The starting design is a 71-residue helical minibinder directed at the antirestriction protein ArdA from Dysgonomonas.

Target sequence: MDRLINMMDARIYVSTDYVYNSGNFFGQWMQLCDYKNKQEFRSAFCSLYPSEKEPVLLILYWQDVPKPLICINDISSKIFKLMNLLSGFDSYRNKAFHLWIDRFSPEIFNCKSREIIRLFENSYQGYYEETELFGRYYAKECLAITNPDFDYALFGVQLLEEQFIQIEGYVFKRITIN

Starting binder sequence: SLEEKKRKAIEEIMALPPEERAEAANKAVKKDPSLFMAIPELLAEGIIQVDKEESKNYFKLPLEELRRLSQ

A model of the two together, with the target as the first chain:
């Protein structure tokens, strides 16, 4: 069963071309949240290999990094920008974001980091234990409907069939990525 | 798929006593070199225990092949 990623826990297991070619397949862990940006990351990487004049990055293994942001030779600067933006999220919003990323596929990472967050913010509607609660919220906030006789449960179901999706209680507006 | 083969190989290795894991992993990679993609994970997670000098006798995959398999 695949575990949901959490970019705030992202870490990579690095080595160099030189160390690998010497027959040493051990690497070193680098926790990505320790670095403000890619430049700071690269400085820290180089400092792990002081005997190498120009260590060539080799990423042997990783955890909690979206697949489009990493390959064997490089890590996208985008992950550092996203982690900075996500650092202000509470745990519920952070989980909502990672559920949203997982559902809406790798093409979202073609967007700039601030646009990814903006698209998430426009999509995310909150956590709702039951469909009726979402129906009541949407009816009140978007349509100014508070009539106690209104069928909020049916309305919530209709919203989730058409405009929205619910994942583990988290509700998202369906998005189209041009 | 490669991911499914990798997961299955890791599960089989983890079922072994720790002292047998390195040899089992080496045999698996010799039989199917694409399974080398599991070796960095096994080392990084501490699932197999072999020192740096012993690693020269195991897990021999040229860097160019590692890059090809990682694509």
């Amino acid at each position: 069963m695949d575990r949901l990623i959490n970019m705030m826990d992202a870490r990579i297991y690095v080595s160099t071309d030189y160390v690998y070619n010497s027959g040493n397949f051990f690497g070193q862990w680098m926790q990505l949240c320790d670095y403000k940006n890619k430049q700071e990351f690269r400085s820290a990487f180089c400092s792990l290999y002081p005997s190498e004049k120009e260590p060539v990055l080799l990423i042997l293994y990783w955890q909690d990094v979206p697949k489009p942001l990493i390959c064997i030779n490089d890590i996208s600067s985008k992950i550092f920008k996203l982690m900075n933006l996500l650092s202000g999220f509470d745990s519920y919003r952070n989980k909502a974001f990672h559920l949203w990323i997982d559902r809406f596929s790798p093409e979202i990472f073609n967007c700039k980091s601030r646009e990814i967050i903006r698209l998430f913010e426009n999509s995310y509607q909150g956590y709702y234990e039951e469909t009726e609660l979402f129906g009541r919220y949407y009816a009140k906030e978007c349509l100014a409907i508070t009539n106690p006789d209104f069928d909020y449960a049916l309305f919530g179901v209709q919203l989730l069939e058409e405009q929205f999706i619910q994942i583990e209680g988290y509700v998202f507006k369906r998005i189209t990525i041009n | 798929s490669l991911e499914e083969k990798k997961r299955k190989a890791i599960e089989e290795i983890m079922a072994l006593p720790p002292e047998e894991r390195a040899e089992a992993a080496n045999k698996a990679v010799k039989k199917d070199p694409s399974l080398f993609m599991a070796i960095p994970e096994l080392l990084a997670e501490g699932i197999i225990q072999v020192d740096k000098e012993e690693s020269k006798n195991y897990f021999k995959l040229p860097l160019e092949e590692l890059r090809r398999l990682s694509q």

All structures and outcomes here come from a structural model, so they are plausible predictions that no experiment has checked.

The binder's third helix lies across target Tyr13, Trp29, Leu60 and Tyr61, with binder Glu45 forming a salt bridge to target Arg11. The fourth helix and the loop after it follow the target loop from Gly23 to Phe26. The fifth helix covers target Asp17, Tyr20, Leu58 and Ile72. Each variant carries substitutions in the binder and is compared with the parent, the best design up to that point.

## Variant 1: Asp51Gly + Leu66Gly + Ser70Thr

Asp51, in a loop, grazes target Phe26. In the fifth helix, Leu66 nestles among target Tyr20, Leu58 and Ile72, and Ser70 also meets that isoleucine.

Predicted affinity falls sharply, and the model cannot place the binder reliably. Leu66Gly is the likeliest cause, since glycine removes a hydrophobic side chain and tends to destabilize helices, but the three effects cannot be separated.

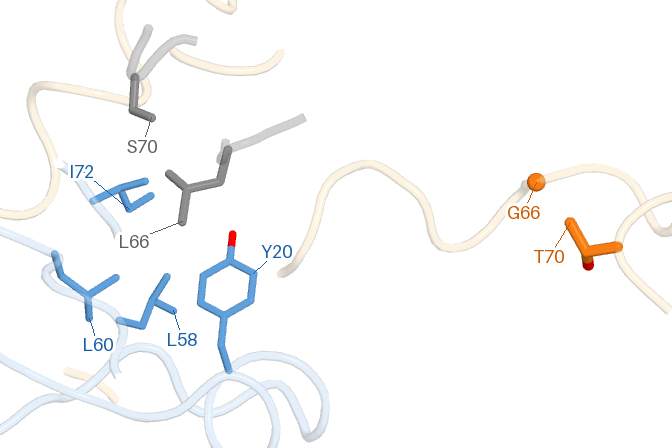
Ser70Thr and Leu66Gly overlaid on the parent's pose near target Tyr20, Leu58 and Ile72, with old side chains gray, new ones orange and target residues blue. In every panel, a dashed line is a polar contact in that particular model; a bond that most other predictions lack is treated as absent in the text.

## Variant 2: Pro40Ile + Leu61Ile + Arg67Tyr

Pro40 rests against target Leu60, the backbone of Leu61 hydrogen-bonds to target Tyr20, and Arg67 forms a salt bridge with target Asp17.

This variant is superior by the score and becomes the parent. Both isoleucines keep their predecessors' contacts, while Tyr67 hydrogen-bonds to target Asp17 and lays its ring against target Leu58 and Ile72. Elsewhere, binder Ser55 and Tyr58 gain contact with target Phe25, and contacts with target Gly23 lapse. Added hydrophobic burial may help, as may removing proline from a helix, but no substitution can be credited alone.

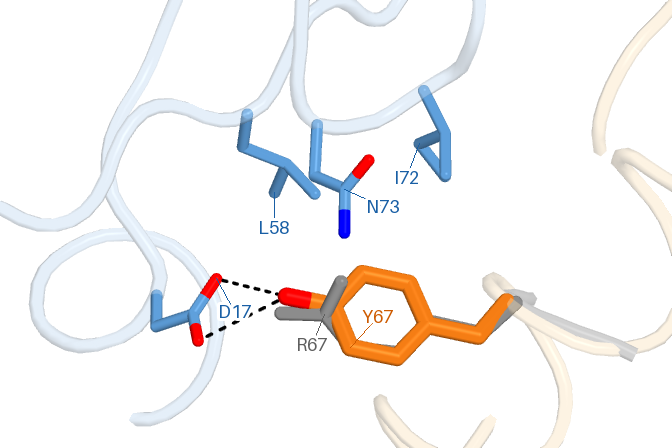
Arg67Tyr with target Asp17, Leu58, Ile72 and Asn73.

## Variant 3: Lys60Glu

Lys60 sits in a loop and has no lasting contact with the target.

The score is essentially unchanged, and the parent stays. Glu60 only brushes target Phe25, while contacts elsewhere shift from that ring toward target Gly23 and Phe26. Tolerance of a charge reversal suggests a largely solvent-exposed position.

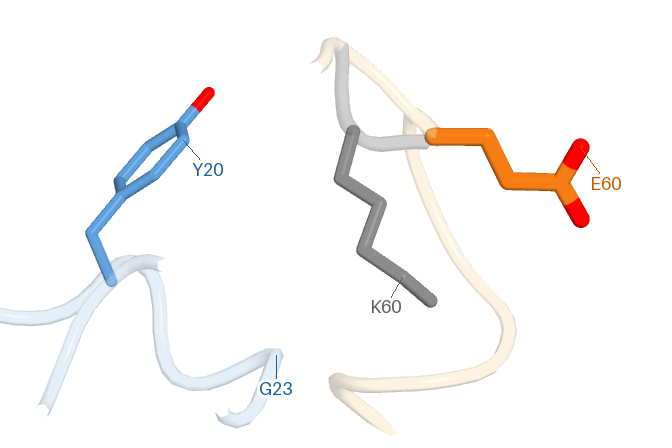
Lys60Glu with target Tyr20 and Gly23.

## Variant 4: Glu41Phe + Leu43Arg + Ala44Leu

In the third helix, Glu41 lies against target Tyr61 and Leu43 against target Phe25. Ala44 fits against target Tyr13 and Trp29, with a backbone hydrogen bond to the tryptophan.

The result is far inferior by the score and is discarded. Phe41 still meets target Tyr61, and Arg43 hydrogen-bonds to target Tyr13 and touches Phe26. Leu44 contacts target Tyr13, Trp29 and Tyr61, but the backbone hydrogen bond is gone, as is the bond from binder Glu45 to target Gln63. Bulkier side chains may push the helix off its seat, costing more than their new contacts return.

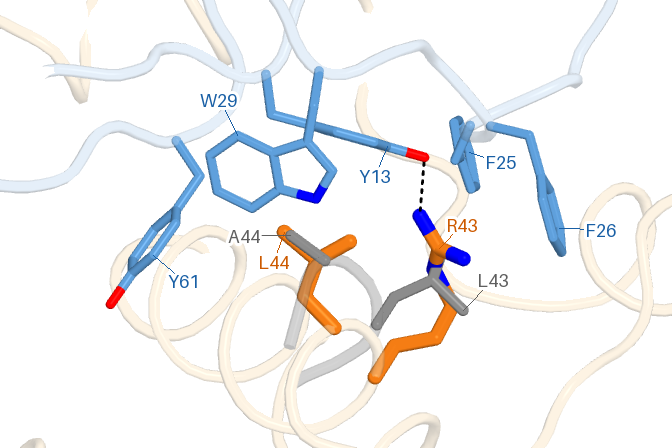
Ala44Leu and Leu43Arg among target Tyr13, Phe25, Phe26, Trp29 and Tyr61.

## Variant 5: Ile40Ala + Lys52Gln + Leu66Gln

Ile40 contacts target Leu60, Lys52 leans on target Phe26, and Leu66 occupies the patch formed by target Tyr20, Leu58 and Ile72.

Predicted affinity falls steeply, with no dependable binding mode, so the parent is kept. Glutamine brings a polar amide into the hydrophobic patch, and alanine offers target Leu60 less surface. Either could contribute.

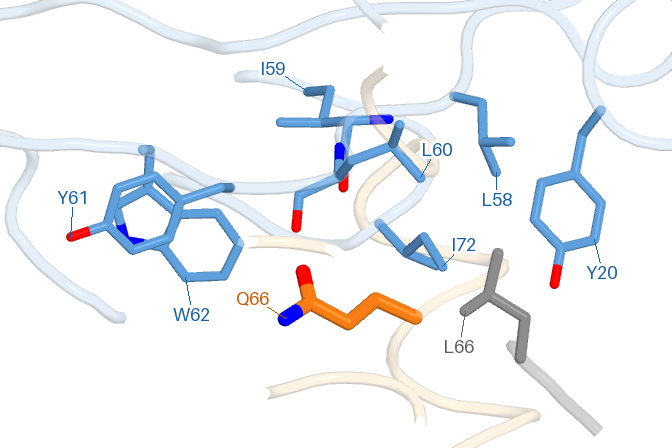
Leu66Gln overlaid on the parent's pose near target Tyr20, Leu58, Leu60 and Ile72.

## Variant 6: Glu41Thr

Glu41 runs alongside the ring of target Tyr61.

By the score, the variant is inferior and goes no further. Thr41 still touches that tyrosine, and binder Val50 gains contact with target Phe26, so the contacts do not explain the loss. Threonine's branching at the beta carbon may suit the helix less well.

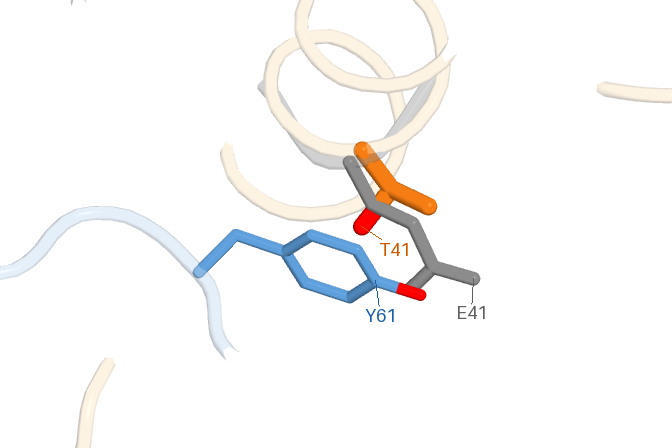
Glu41Thr beside target Tyr61.

## Variant 7: Phe36Leu

Phe36, in the third helix, presses against target Tyr20.

Predicted affinity falls, and phenylalanine is retained. Leu36 hardly reaches the tyrosine. Hydrophobicity alone seems insufficient here, and the ring's length and flat face probably matter.

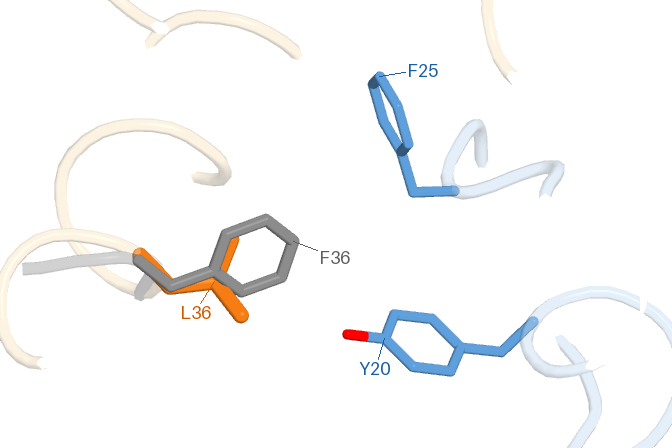
Phe36Leu with target Tyr20 and Phe25.

## Variant 8: Ile40Trp + Glu41Trp + Leu63Gln

Ile40 and Glu41 cover target Leu60 and Tyr61, respectively. Leu63, in the fifth helix, sits among target Asp17, Tyr20, Asn21 and Leu58.

This combination is much inferior by the score and is dropped. The model finds no convincing arrangement for the complex. Adjacent tryptophans may crowd the interface, while glutamine may weaken the hydrophobic packing at position 63.

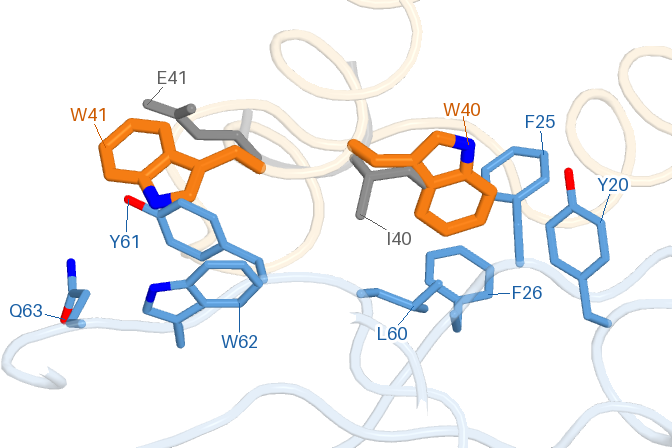
Ile40Trp and Glu41Trp overlaid on the parent's pose near target Tyr20, Phe25, Leu60 and Tyr61.

## Variant 9: Ala44Lys + Phe59Tyr + Lys60Ser

Ala44 sits close against target Tyr13 and Trp29, Phe59 meets target Phe25, and Lys60 has no regular partner.

A large fall in predicted affinity leaves the parent in place, and the variant's position on the target is uncertain. Lysine at 44 is the main suspect, because it puts a long, charged chain where a methyl group fits, near the like charge of target Arg11. The other substitutions may share the blame.

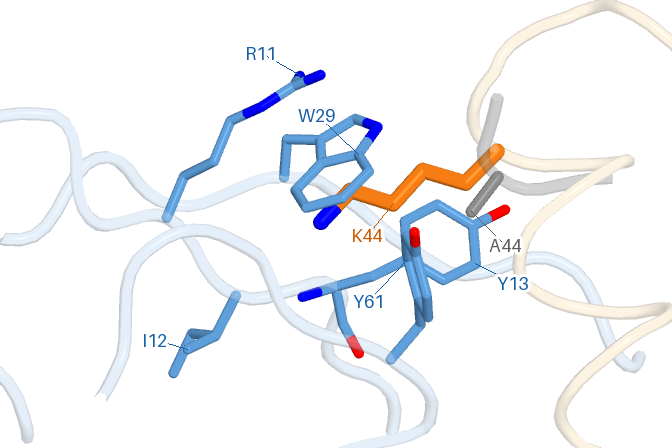
Ala44Lys overlaid on the parent's pose near target Arg11, Tyr13, Trp29 and Tyr61.

## Variant 10: Ala22Ile

Ala22 belongs to the second helix, away from the interface.

Predicted affinity rises, and this variant becomes the parent. Ile22 does not engage the target either, but binder Val50 now meets target Phe26, and binder Ser55 and Lys56 hydrogen-bond to the backbone of target Gly23. The larger side chain may steady the binder's fold. This explanation is tentative, since some of these contacts also appear in variants that do not improve.

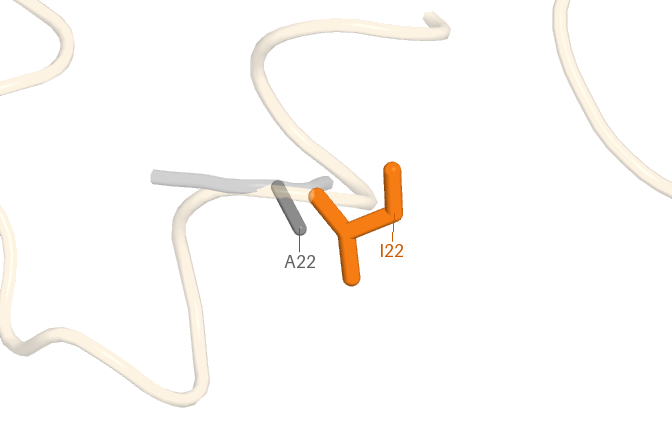
Ala22Ile, with no target residue near enough to be drawn.

## Variant 11: Pro33Lys + Met37Phe + Lys52Pro

Pro33 makes no persistent target contact, Met37 skims target Leu60, and Lys52 rests on target Phe26.

The score holds level, so none of these is carried forward. Phe37 reaches target Ile72 and binder Ile40 picks up target Tyr13, but Pro52 leaves target Phe26 and binder Ala44 loses target Tyr61. Lys33 stays clear of the target. The gains and losses may cancel.

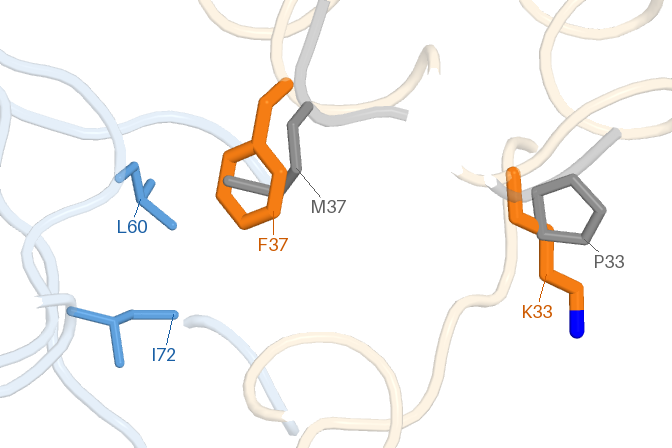
Met37Phe and Pro33Lys with target Leu60 and Ile72.

## Variant 12: Ile39Val + Lys52Pro + Lys60Asn

Of these residues, only Lys52 consistently touches the target, at Phe26.

Predicted affinity stays about the same, as does the choice of parent. Here Pro52 keeps the contact, while Val39 and Asn60 make none, and other contacts with target Phe25 rearrange. Position 52 apparently does not need a positive charge.

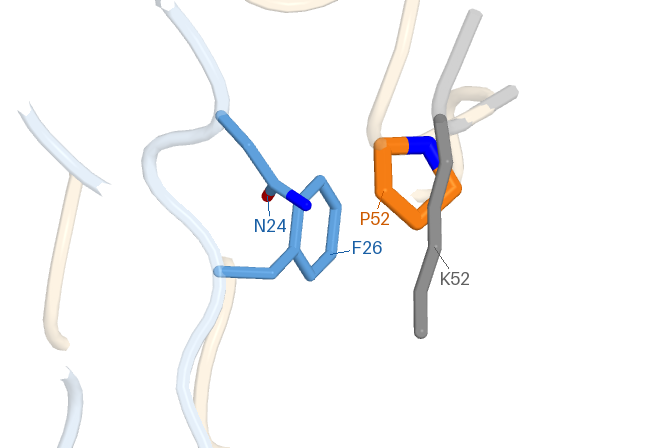
Lys52Pro beside target Asn24 and Phe26.

## Variant 13: Ile39Val

Ile39 lies in the third helix without engaging the target.

The variant is comparable by the score and is not adopted. Valine leaves the interface as it was, suggesting that the lost carbon matters little.

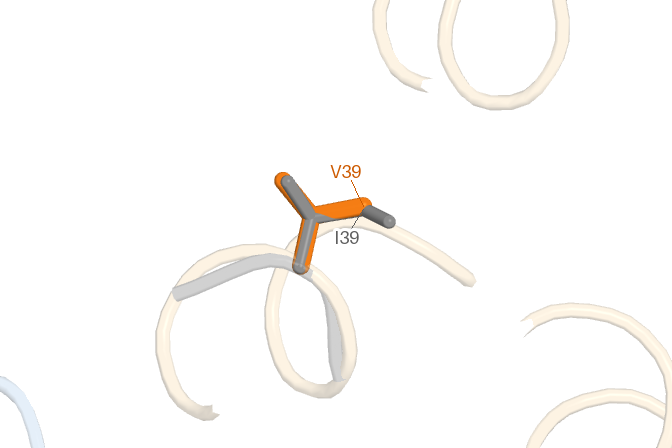
Ile39Val, with no target residue within drawing range.

## Variant 14: Tyr67Met

Tyr67 hydrogen-bonds to target Asp17 and covers target Leu58 and Ile72.

There is no appreciable change in predicted affinity, and tyrosine stays. Met67 contacts target Ile72 and Asn73 and gives up the hydrogen bond. That bond therefore seems dispensable when a sizeable nonpolar side chain still lies against the isoleucine.

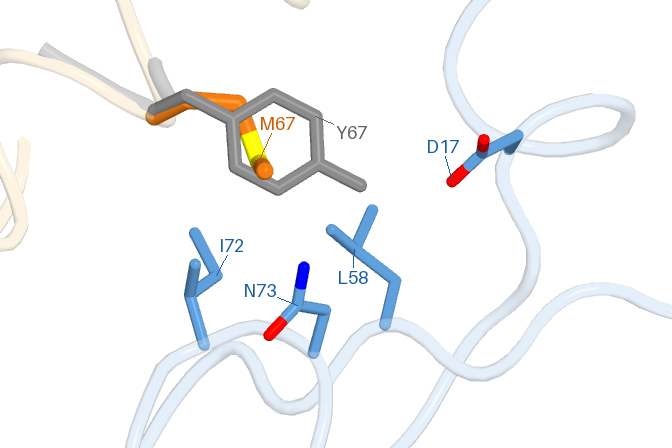
Tyr67Met with target Asp17, Leu58, Ile72 and Asn73.

## Variant 15: Lys52Pro + Glu53Ser + Glu64Ser

Lys52 touches target Phe26, whereas neither glutamate has a stable partner on the target.

The score barely moves, and the parent remains. Pro52 makes only glancing contact with target Phe26, the serines make none, and binder Ala44 loses target Tyr61. These peripheral charges appear to contribute little.

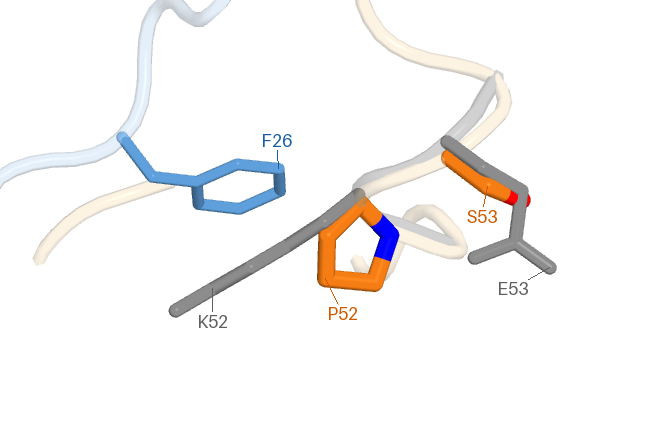
Lys52Pro and Glu53Ser with target Phe26.

## Variant 16: Leu63Ile

Leu63 contacts target Asp17, Tyr20, Asn21 and Leu58.

Predicted affinity is about level, so leucine is kept. Ile63 preserves these contacts except the one with target Leu58, and binder Ala44 again loses target Tyr61. The site seems to accept either shape of branched hydrophobic side chain.

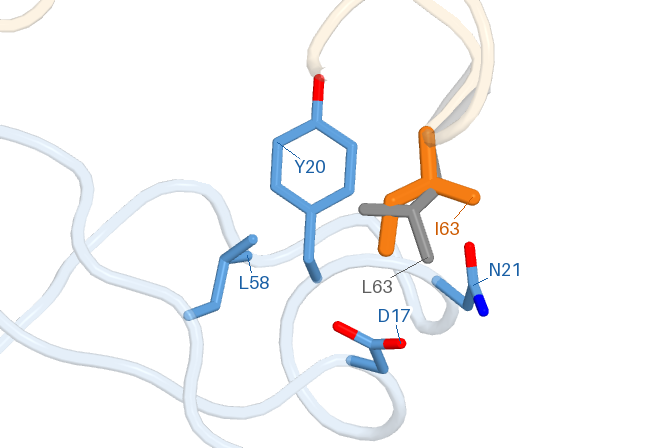
Leu63Ile among target Asp17, Tyr20, Asn21 and Leu58.

## Variant 17: Pro62Ala

Pro62, in the loop leading into the fifth helix, only lightly touches target Tyr20.

The variant is far inferior by the score and is set aside, with no reliable placement on the target. So light a contact does not account for the loss. Proline probably restrains the loop, positioning the backbone of binder Ile61 and the helix that follows.

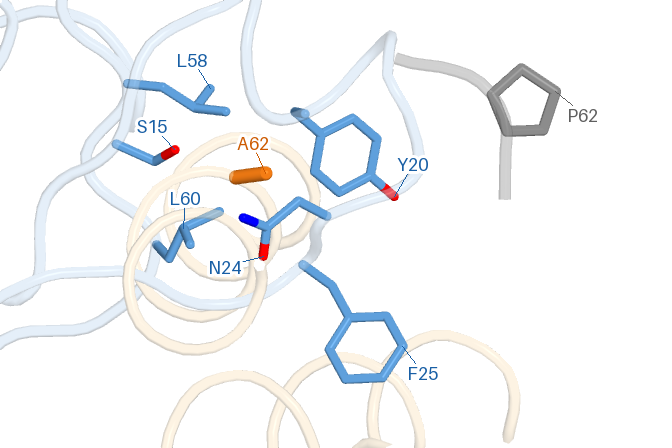
Pro62Ala overlaid on the parent's pose near target Tyr20, Phe25, Leu58 and Leu60.

## What the target favors

The best design is variant 10, carrying Ala22Ile + Pro40Ile + Leu61Ile + Arg67Tyr. It is far superior to the starting design by the score, and its interface is modelled with confidence.

Final binder sequence: SLEEKKRKAIEEIMALPPEERIEAANKAVKKDPSLFMAIIELLAEGIIQVDKEESKNYFKIPLEELYRLSQ

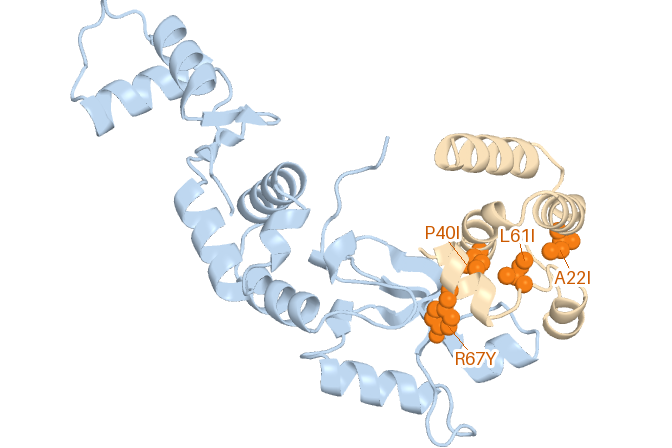
The final complex, with the target pale blue, the binder pale orange and side chains that differ from the start as orange spheres.

The predictions favor hydrophobic cover for target Tyr20, Leu58 and Ile72: an aromatic ring at binder position 36, leucine or isoleucine at 63, leucine at 66, and tyrosine or methionine at 67. Along target Tyr13, Trp29, Leu60 and Tyr61, they favor a close-fitting helix with isoleucine at 40, glutamate at 41 and a small alanine at 44. Binder Glu45 pairs with target Arg11 and Gln63, while binder Leu43, Val50, Tyr58 and Phe59 surround target Phe25, though none of these is tested alone.

The predictions also favor residues that may hold the binder in shape, notably Pro62 and Ile22, whereas positions 39, 52 and 60 tolerate change. Leucine at 36, threonine at 41 and alanine at 62 are each disfavored on their own. On the less direct evidence of combined substitutions, it also seems best to avoid bulky residues at 40, 41 and 44, glutamine at 63 or 66, and glycine at 66.